Designing an antibody against a carboxypeptidase regulatory-like domain

A lone phenylalanine stood out at this site, its ring surrounded largely by glutamates, arginines and lysines. It belonged to our target, a carboxypeptidase regulatory-like domain-containing protein from a Planctomycetales bacterium. All the structures and binding effects here were predicted by computer, and none was measured at the bench.

The target sequence, possibly a single domain of the protein: MKSLHLMLPLSFCALLALGCGPSGPKTYTASGAVTFDGQPVESGEIIFRAADGAAASWEGKIEGGKYSLQATAGAKRVEITARRQTASPAAADSGEPAIQFESYIPEQYNEKSTLTAEVSADGDNVFDFNLTP

The starting antibody Fv: VH: QVQLQESGAEVMKPGASVKISCKATGYSINSHWMEWVKQRPGHGLEWIGEIRAAFDSTYYNEKFKGKATFTADTSSNTAYMQLSSLTSEDSAVYYCARDYGGFDYWGQGTTLTVSS VL: DIELTQSPATLSVTPGDSVSLSCRASQSVEKHLHWYQQKSHESPRLLIKYASTLESGIPSRFSGSGSGTDFTLSINSVETEDFGMYFCQQDLILPFTFGGGTKLEIK

Co-folded model of the target and the binder:
Amino acid sequence: MKSLHLMLPLSFCALLALGCGPSGPKTYTASGAVTFDGQPVESGEIIFRAADGAAASWEGKIEGGKYSLQATAGAKRVEITARRQTASPAAADSGEPAIQFESYIPEQYNEKSTLTAEVSADGDNVFDFNLTP
Amino acid sequence: QVQLQESGAEVMKPGASVKISCKATGYSINSHWMEWVKQRPGHGLEWIGEIRAAFDSTYYNEKFKGKATFTADTSSNTAYMQLSSLTSEDSAVYYCARDYGGFDYWGQGTTLTVSS
Amino acid sequence: DIELTQSPATLSVTPGDSVSLSCRASQSVEKHLHWYQQKSHESPRLLIKYASTLESGIPSRFSGSGSGTDFTLSINSVETEDFGMYFCQQDLILPFTFGGGTKLEIK
């Protein structure tokens, strides 16, 4: 009920399944917040993978610490990756670019992730991920 | 079984362009970064850059900006790298690779020879 | 760019010897350091990820250690199929970079 505004845009996105053909498994909106060390993940990627070892996956972009994606019901293994700008130590000494990009989310939240989400046909499917170093 | 299958060897003249393909099987290219790597004899391995097909996100090594362009076609599960304005310095083996905790799967390599 | 310096450039050994290969980074890459093997006319093969995690299907005689700037790949009791090139690679900071390699060859 409190997620009514989130459901309206994603119900419209569910109609985009018409471009994928006349049949396919029903999908549901999953959304939430992502933080690292207490700060929003400003730009990144979140992936829900089938927990049963199947190759199926559902992808969302993290923007401003928030994500939204469509996934089938069931248990999902969740992976999160992101890059951030940092000051380049070498730039002060060598004339190289003053910024560099760091892949800062540890492997325990992506390749080695144990993060999970249980996508439900009759729930709000809000999953927040508060990651630590 | 994850596999990356690259297009065949190319012989090109200076000033031409070439497009190398990398077809993935066993996974969706939307779910991982795809990396591109150059190897010349005596120069080791050089990272060219990467693409995330799901979001059309790219990062290029500054050395290759303006030389390499990445695209992907998710309907064919294939990533592409175009190399433009070829010179003899572009003669190399080019690899695509999947990034998943290191580069865990590599294409077989595409040999490019640029000669007049 | 982060420079990865591998030493020695060439390591000549007899099968059954145990060896260690060094990779040093010009700044900390934390544990974002991976090791590859490349045999003649083949693509690189991932051996060790995140400094010390053995990749699936790689023999247990391979191991990795280190963090920050100093990393080591160890091969306990080298076998004849182990001869070839070994590269380290970092993926913490863009651009990703590779070391210059160590050639492991028969003595």
């Amino acid at each position: 009920m409190k997620s009514l505004h989130l459901m309206l845009p994603l119900s419209f996105c569910a109609l985009l399944a018409l471009g994928c053909g006349p049949s396919g498994p029903k999908t549901y909106t999953a959304s939430g917040a992502v933080t690292f060390d207490g700060q929003p993940v400003e730009s990144g990627e979140i992936i829900f993978r089938a927990a049963d070892g199947a190759a199926a996956s559902w992808e969302g972009k993290i923007e401003g610490g928030k994500y939204s994606l469509q996934a089938t019901a069931g248990a999902k293994r969740v992976e999160i990756t992101a890059r951030r700008q940092t000051a380049s130590p070498a730039a002060a000494d060598s004339g190289e670019p003053a910024i560099q990009f760091e892949s800062y989310i540890p492997e325990q939240y992506n390749e080695k992730s144990t993060l999970t989400a249980e996508v439900s046909a009759d729930g709000d499917n809000v999953f927040d991920f508060n990651l630590t170093p | 079984q994850v596999q990356l299958q690259e297009s065949g060897a190319e012989v090109m003249k200076p000033g031409a362009s070439v497009k190398i393909s990398c077809k993935a099987t066993g996974y969706s290219i939307n779910s991982h970064w795809m990396e591109w790597v150059k190897q010349r004899p005596g120069h080791g391995l050089e990272w060219i850059g990467e693409i995330r097909a799901a979001f059309d996100s790219t990062y290029y090594n500054e050395k290759f900006k303006g030389k390499a362009t990445f695209t992907a076609d998710t309907s064919s599960n294939t990533a592409y790298m175009q190399l433009s304005s070829l010179t003899s310095e572009d003669s190399a083996v080019y690899y695509c690779a999947r990034d998943y905790g290191g580069f865990d799967y590599w294409g077989q390599g595409t040999t490019l020879t640029v000669s007049s | 760019d982060i420079e990865l310096t591998q030493s020695p450039a060439t390591l000549s050994v007899t099968p059954g010897d145990s060896v260690s290969l060094s990779c040093r980074a010009s700044q900390s890459v934390e544990k974002h350091l991976h090791w590859y093997q490349q045999k003649s006319h083949e693509s690189p093969r991932l051996l060790i990820k995140y400094a010390s995690t053995l990749e699936s299907g790689i023999p247990s005689r391979f191991s990795g250690s280190g963090s920050g700037t100093d990393f080591t790949l160890s091969i306990n009791s080298v076998e004849t199929e182990d001869f070839g090139m070994y590269f380290c690679q970092q993926d913490l900071i863009l651009p990703f970079t590779f070391g210059g390699g160590t050639k492991l060859e028969i003595k």

Numbering ran sequentially along each chain, without an antibody scheme. At the outset, the third light-chain loop formed backbone hydrogen bonds with that phenylalanine, target Phe101, and with target Ser103. The heavy-chain loops met target Arg49, Arg77, Glu79 and Arg83, among others. A script chose the replacements, and each design was built on and compared with the best so far, the incumbent.

Design 1 changed light-chain leucine 94 to glutamine. The leucine had rested against target Arg83 and Phe101 while bonding to the Phe101 backbone. The design scored below the incumbent. Glutamine kept its Phe101 contacts and added a backbone hydrogen bond with target Gln100, but it left Arg83, and light-chain Leu92 and Ile93 came away from target Glu102. A polar amide probably filled this spot less well than a branched hydrocarbon.

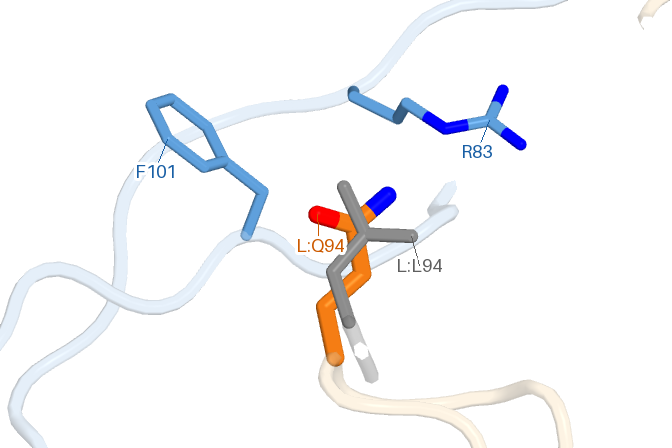
Light-chain leucine 94 (gray) to glutamine (orange), with target Arg83 and Phe101 in blue. Only one of the repeated predictions is pictured each time, with dashes for its possible hydrogen bonds; the description keeps to bonds found in a majority of the models.

Design 2 combined heavy-chain tyrosine 59 to phenylalanine with heavy-chain phenylalanine 103 to leucine. Tyr59 had lain against target Phe101, whereas Phe103 had no lasting contact with the target. The pair was predicted to be advantageous, and both were carried forward. Phe59 still met Phe101, Leu103 stayed out of contact, and heavy-chain Trp33 settled against target Glu45. Some repacking may have helped, but neither replacement could be credited alone.

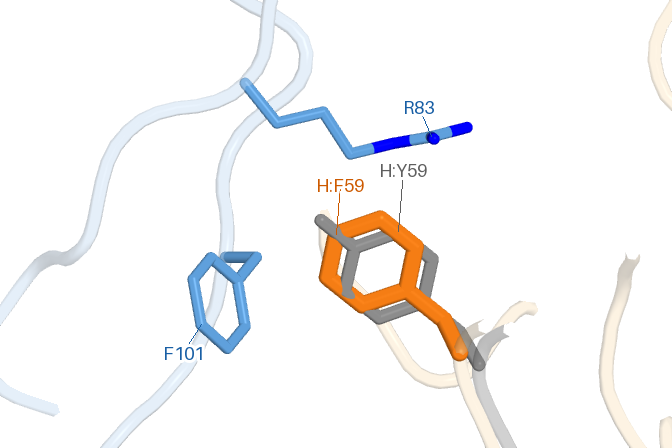
Heavy-chain tyrosine 59 to phenylalanine, beside target Arg83 and Phe101.

Design 3 returned heavy-chain phenylalanine 59 to tyrosine and changed light-chain leucine 92 to isoleucine. The ring had touched target Phe101, and the leucine had leaned on target Glu102 while bonding to the backbone of target Ser103. The result scored about level with the incumbent, which stayed. Tyr59 met Phe101, and Ile92 kept the backbone bond but lost Glu102. Light-chain Glu30 also ceased to crowd that like-charged glutamate, so a loss and a relief may have offset each other.

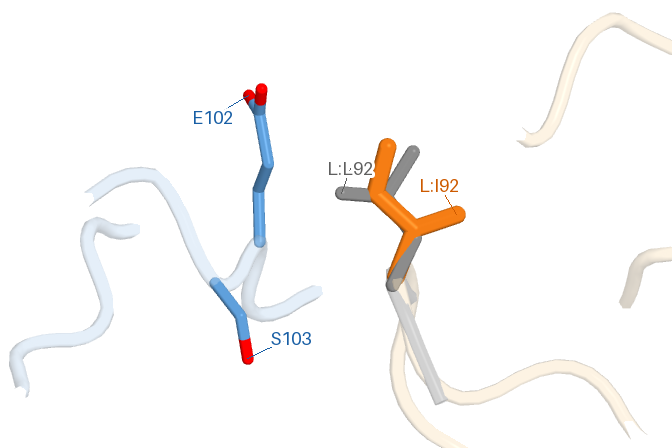
Light-chain leucine 92 to isoleucine, with target Glu102 and Ser103.

Design 4 changed heavy-chain serine 31 to arginine, in the first loop, where the serine had made a backbone hydrogen bond with target Arg49. This was predicted to be severely damaging. No reliable bound arrangement emerged, so we could only infer that a long, positive side chain was unwelcome so near Arg49.

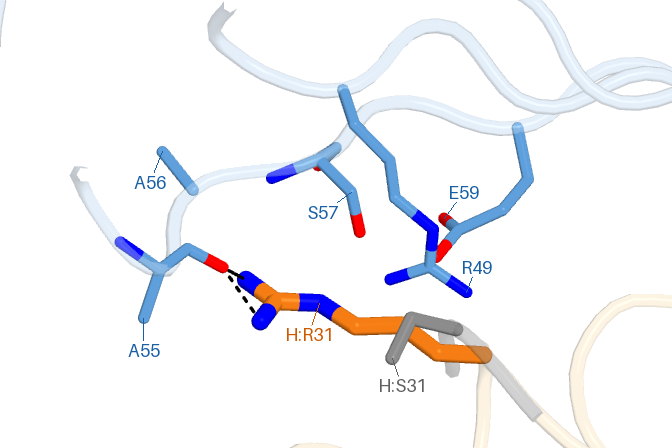
Heavy-chain serine 31 to arginine, near target Arg49, Ser57 and Glu59.

Design 5 paired heavy-chain glycine 26 to phenylalanine with heavy-chain tyrosine 100 to arginine. The glycine had only grazed target Ala55. The tyrosine, in the third loop, had hydrogen-bonded to target Arg77 and Glu79 and pressed against Glu79 and Glu111. The design scored far below the incumbent, and the antibody could not be placed with confidence. Losing the well-connected tyrosine was a plausible cause, although a bulky ring in place of glycine might also have distorted the first loop.

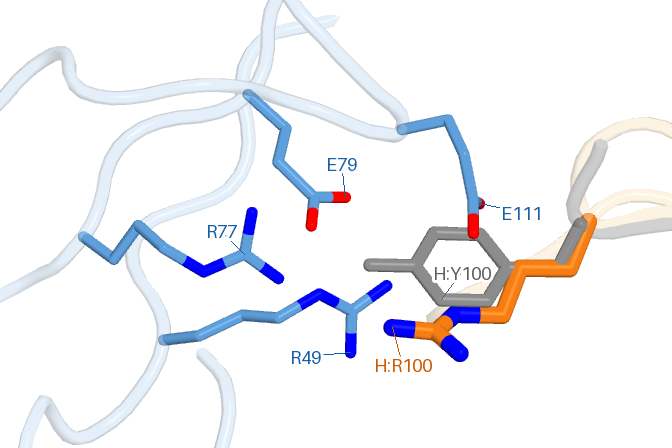
Heavy-chain tyrosine 100 to arginine, among target Arg49, Arg77, Glu79 and Glu111.

Design 6 changed light-chain threonine 53 to aspartate, at a second-loop position that had hydrogen-bonded to target Lys112. It scored above the incumbent and took its place. The hydrogen bond became a salt bridge, and light-chain Tyr50 now lay against the same lysine. The negative charge probably both attracted Lys112 and held it beside the ring.

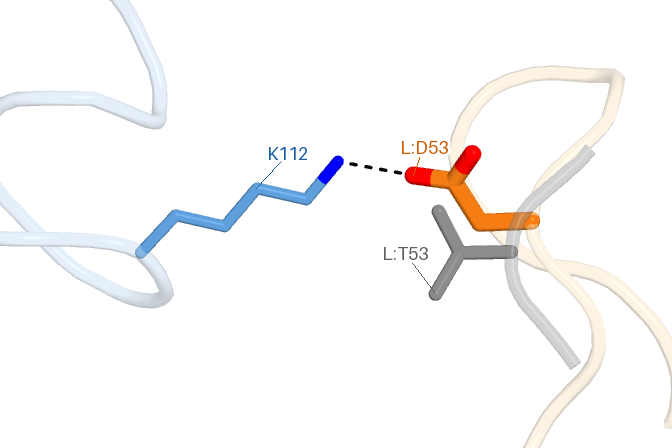
Light-chain threonine 53 to aspartate, with target Lys112.

Design 7 changed heavy-chain tyrosine 100 to phenylalanine, at the residue that had bonded to target Arg77 and Glu79. The replacement was predicted to be damaging. The ring still sat against target Glu79 and Glu111, but both hydrogen bonds vanished. Heavy-chain Ser31 lost target Arg49 and light-chain Tyr50 lost target Lys112, although light-chain Lys49 gained packing with Glu111. The hydroxyl apparently anchored this region in a way the bare ring could not.

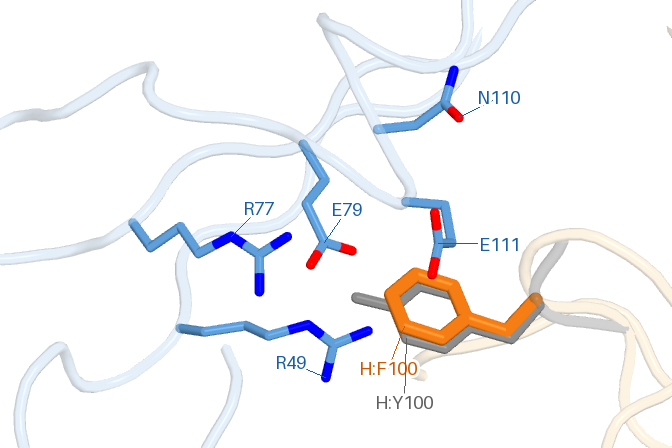
Heavy-chain tyrosine 100 to phenylalanine, with target Arg49, Arg77, Glu79 and Glu111.

Design 8 changed heavy-chain phenylalanine 59 to serine. In the incumbent, this second-loop ring had rested on target Arg83. The serine version scored lower. It scarcely reached Arg83, and light-chain Leu92 slipped off target Glu102, suggesting that this position needed bulk to cover the arginine.

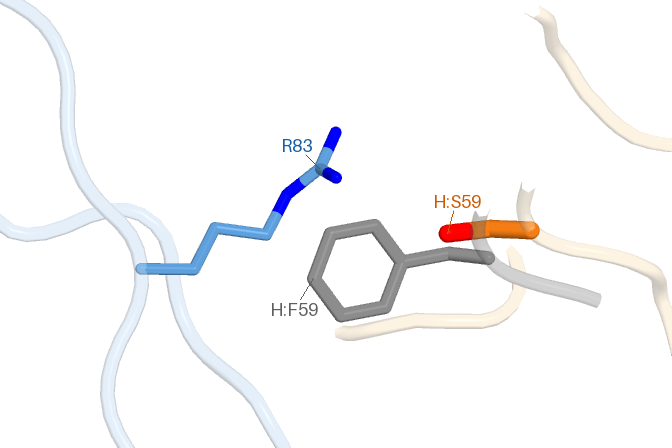
Heavy-chain phenylalanine 59 to serine, beside target Arg83.

Design 9 changed heavy-chain arginine 52 to lysine, where the arginine had brushed target Glu45, Ile47 and Thr81. The replacement was predicted to be tolerated, with no real gain, and was not kept. Lysine made similarly faint contact with Glu45 and Ile47, so either long, positive side chain seemed to serve.

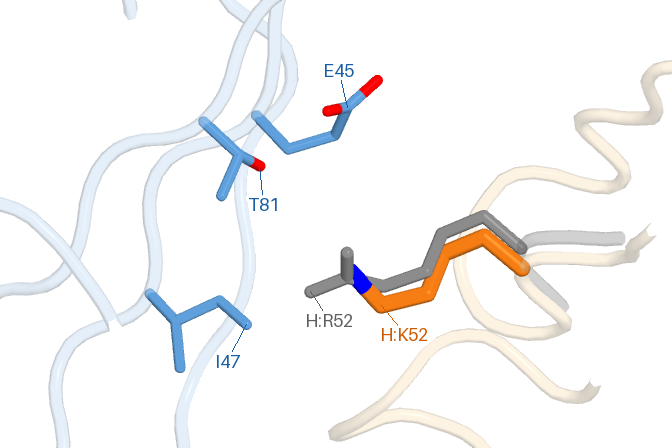
Heavy-chain arginine 52 to lysine, near target Glu45, Ile47 and Thr81.

Design 10 changed light-chain leucine 92 to asparagine. The leucine had contacted target Glu102 and paired its backbone with target Ser103. This design scored below the incumbent. The backbone bond survived, but the Glu102 packing did not. Isoleucine had lost that packing too, without a net penalty, although alongside another replacement, so asparagine's polarity may have mattered more than the missing contact.

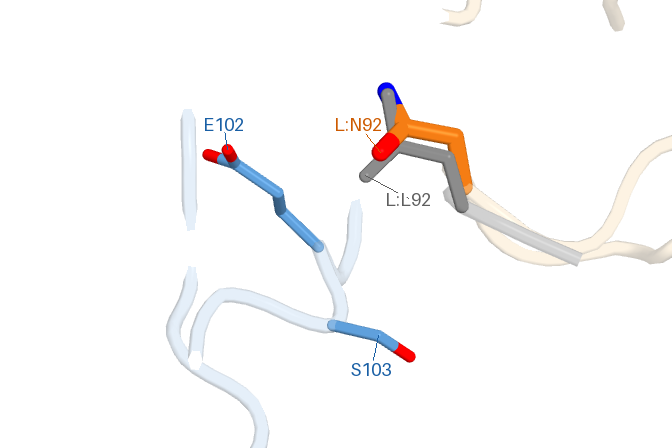
Light-chain leucine 92 to asparagine, with target Glu102 and Ser103.

Design 11 changed light-chain aspartate 91 to serine, at a third-loop position that had only skimmed target Ser103. It scored roughly the same, and the incumbent remained. Serine was just as marginal, while light-chain Lys49 gained packing with target Glu111 and light-chain Tyr50 lost it with target Lys112. The charge at position 91 seemed to contribute little.

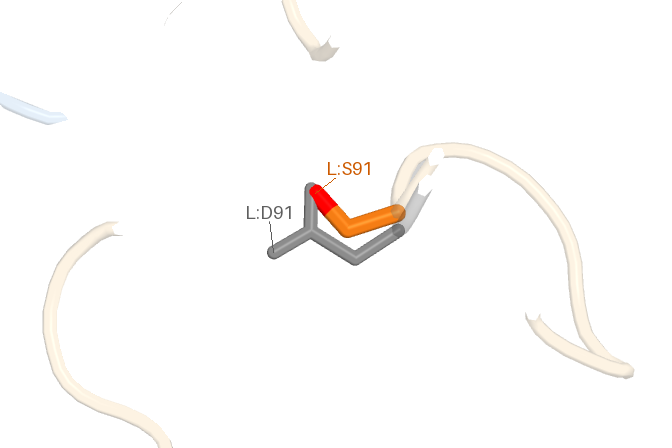
Light-chain aspartate 91 to serine, with no target residue near enough to draw.

Design 12 changed light-chain aspartate 53 to asparagine. The aspartate had formed the salt bridge with target Lys112. The replacement was predicted to be highly damaging. Asparagine made only glancing contact with target Glu107 and Lys112, and light-chain Tyr50 parted from the lysine. Because the two side chains were so close in shape, charge was the likely explanation.

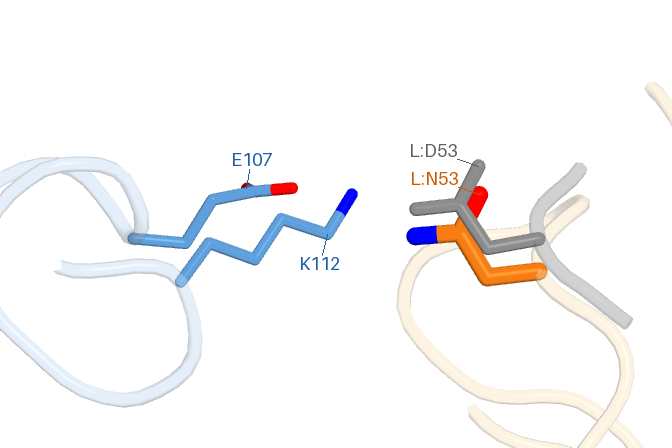
Light-chain aspartate 53 to asparagine, near target Glu107 and Lys112.

Design 13 combined heavy-chain arginine 52 to tyrosine with light-chain leucine 94 to alanine. The arginine had lightly touched target Glu45, Ile47 and Thr81, and the leucine had nestled against target Arg83 and Phe101. Together they scored far below the incumbent. Tyr52 lay on Glu45, but heavy-chain Ala54 lost target Glu59, and Ala94 retained only its backbone bond to Phe101. Shortening the leucine probably hurt, in keeping with design 1, though the tyrosine could have shared the blame.

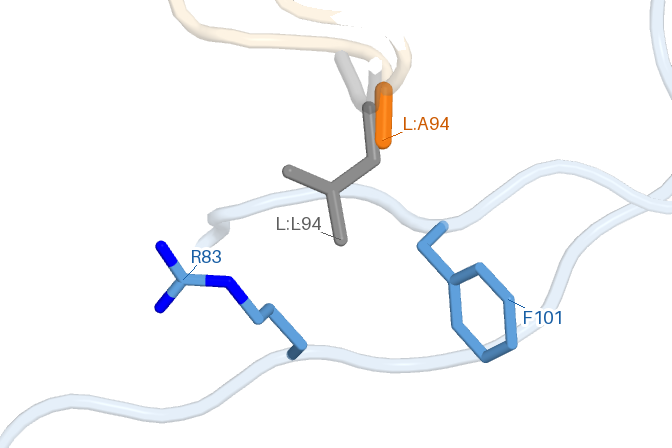
Light-chain leucine 94 to alanine, with target Arg83 and Phe101.

Design 14 joined heavy-chain arginine 52 to valine with light-chain isoleucine 93 to histidine. The arginine had the same faint contacts, while the isoleucine had lain against target Gln100 and Glu102. The combination was predicted to be very damaging. Neither new residue held a stable contact, and the antibody shifted on the target. Heavy-chain His32 lost its hydrogen bond to target Arg49, and light-chain Lys49 its salt bridge to target Glu111. Light-chain Glu30 moved clear of Glu102, apparently too little compensation. Either replacement might have caused the shift.

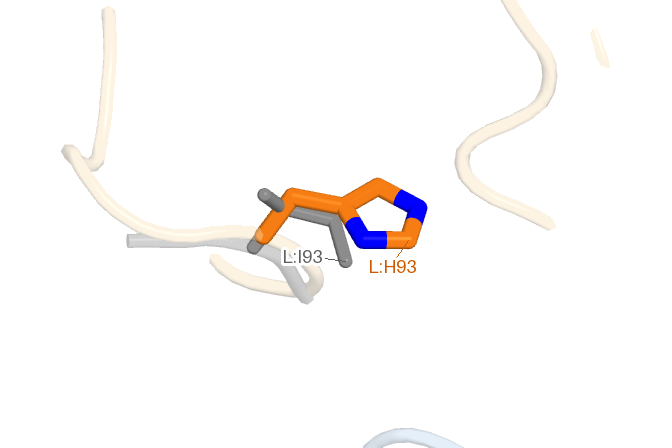
Light-chain isoleucine 93 to histidine, with the old binder laid onto the new pose and no target residue close enough to draw.

Design 15 changed heavy-chain glutamate 50 to aspartate, in the second loop, where the glutamate had formed a salt bridge with target Arg83. It scored above the incumbent and was adopted. The bridge persisted, and heavy-chain Trp33 now also rested against Arg83. The shorter acid may have let the arginine and the tryptophan ring draw together.

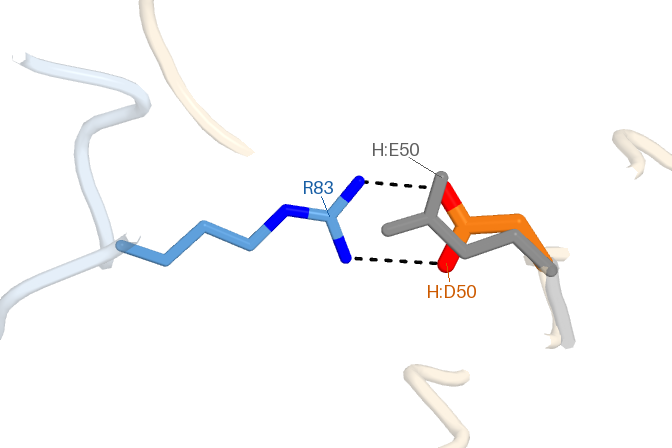
Heavy-chain glutamate 50 to aspartate, beside target Arg83.

Design 16 changed heavy-chain glycine 26 to tyrosine, where the glycine had just reached target Ala55. It was predicted to be tolerated but no better, so the incumbent stood. The tyrosine found no lasting partner on the target. That a ring fitted here suggested, without proving, that design 5 had suffered mainly from its replacement at heavy-chain position 100.

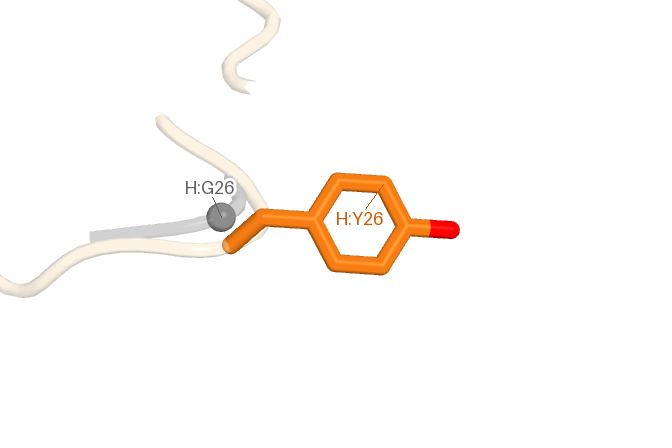
Heavy-chain glycine 26 to tyrosine, with no target residue within drawing range.

The best overall was design 15, which scored far above the start and had a confidently predicted interface. It carried heavy-chain Asp50, Phe59 and Leu103, together with light-chain Asp53.

Its sequence: VH: QVQLQESGAEVMKPGASVKISCKATGYSINSHWMEWVKQRPGHGLEWIGDIRAAFDSTFYNEKFKGKATFTADTSSNTAYMQLSSLTSEDSAVYYCARDYGGLDYWGQGTTLTVSS VL: DIELTQSPATLSVTPGDSVSLSCRASQSVEKHLHWYQQKSHESPRLLIKYASDLESGIPSRFSGSGSGTDFTLSINSVETEDFGMYFCQQDLILPFTFGGGTKLEIK

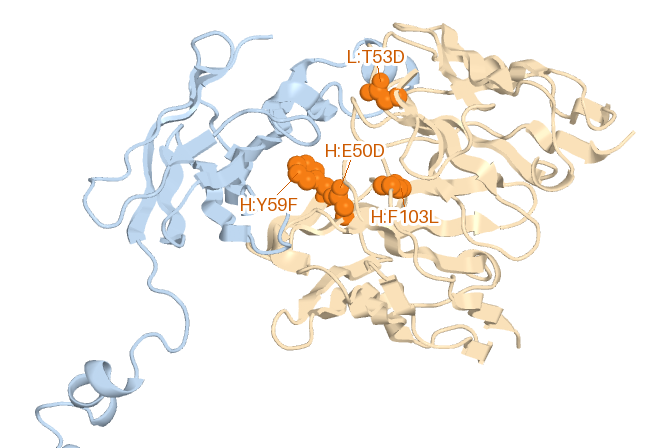
The whole final complex, with the target pale blue, the binder pale orange and the side chains that differ from the start as orange spheres.

So what did this target want? The predictions favored acids facing two of its positive residues, each with aromatic support. Target Lys112 was best met by light-chain Asp53 beside Tyr50, and target Arg83 by the short heavy-chain Asp50 beside Trp33 and a ring at position 59. They favored tyrosine, hydroxyl included, at heavy-chain position 100 for target Arg77 and Glu79. Along the target strand from Gln100 to Ser103, they preferred branched, nonpolar side chains at light-chain positions 92 to 94, accompanying the backbone hydrogen bonds, though position 93 was never tested alone.

There was some freedom at heavy-chain position 26 and light-chain position 91, and for lysine at heavy-chain position 52. The predictions argued against arginine at heavy-chain position 31, a small side chain at heavy-chain position 59, a neutral amide at light-chain position 53, and polar amides at light-chain positions 92 and 94.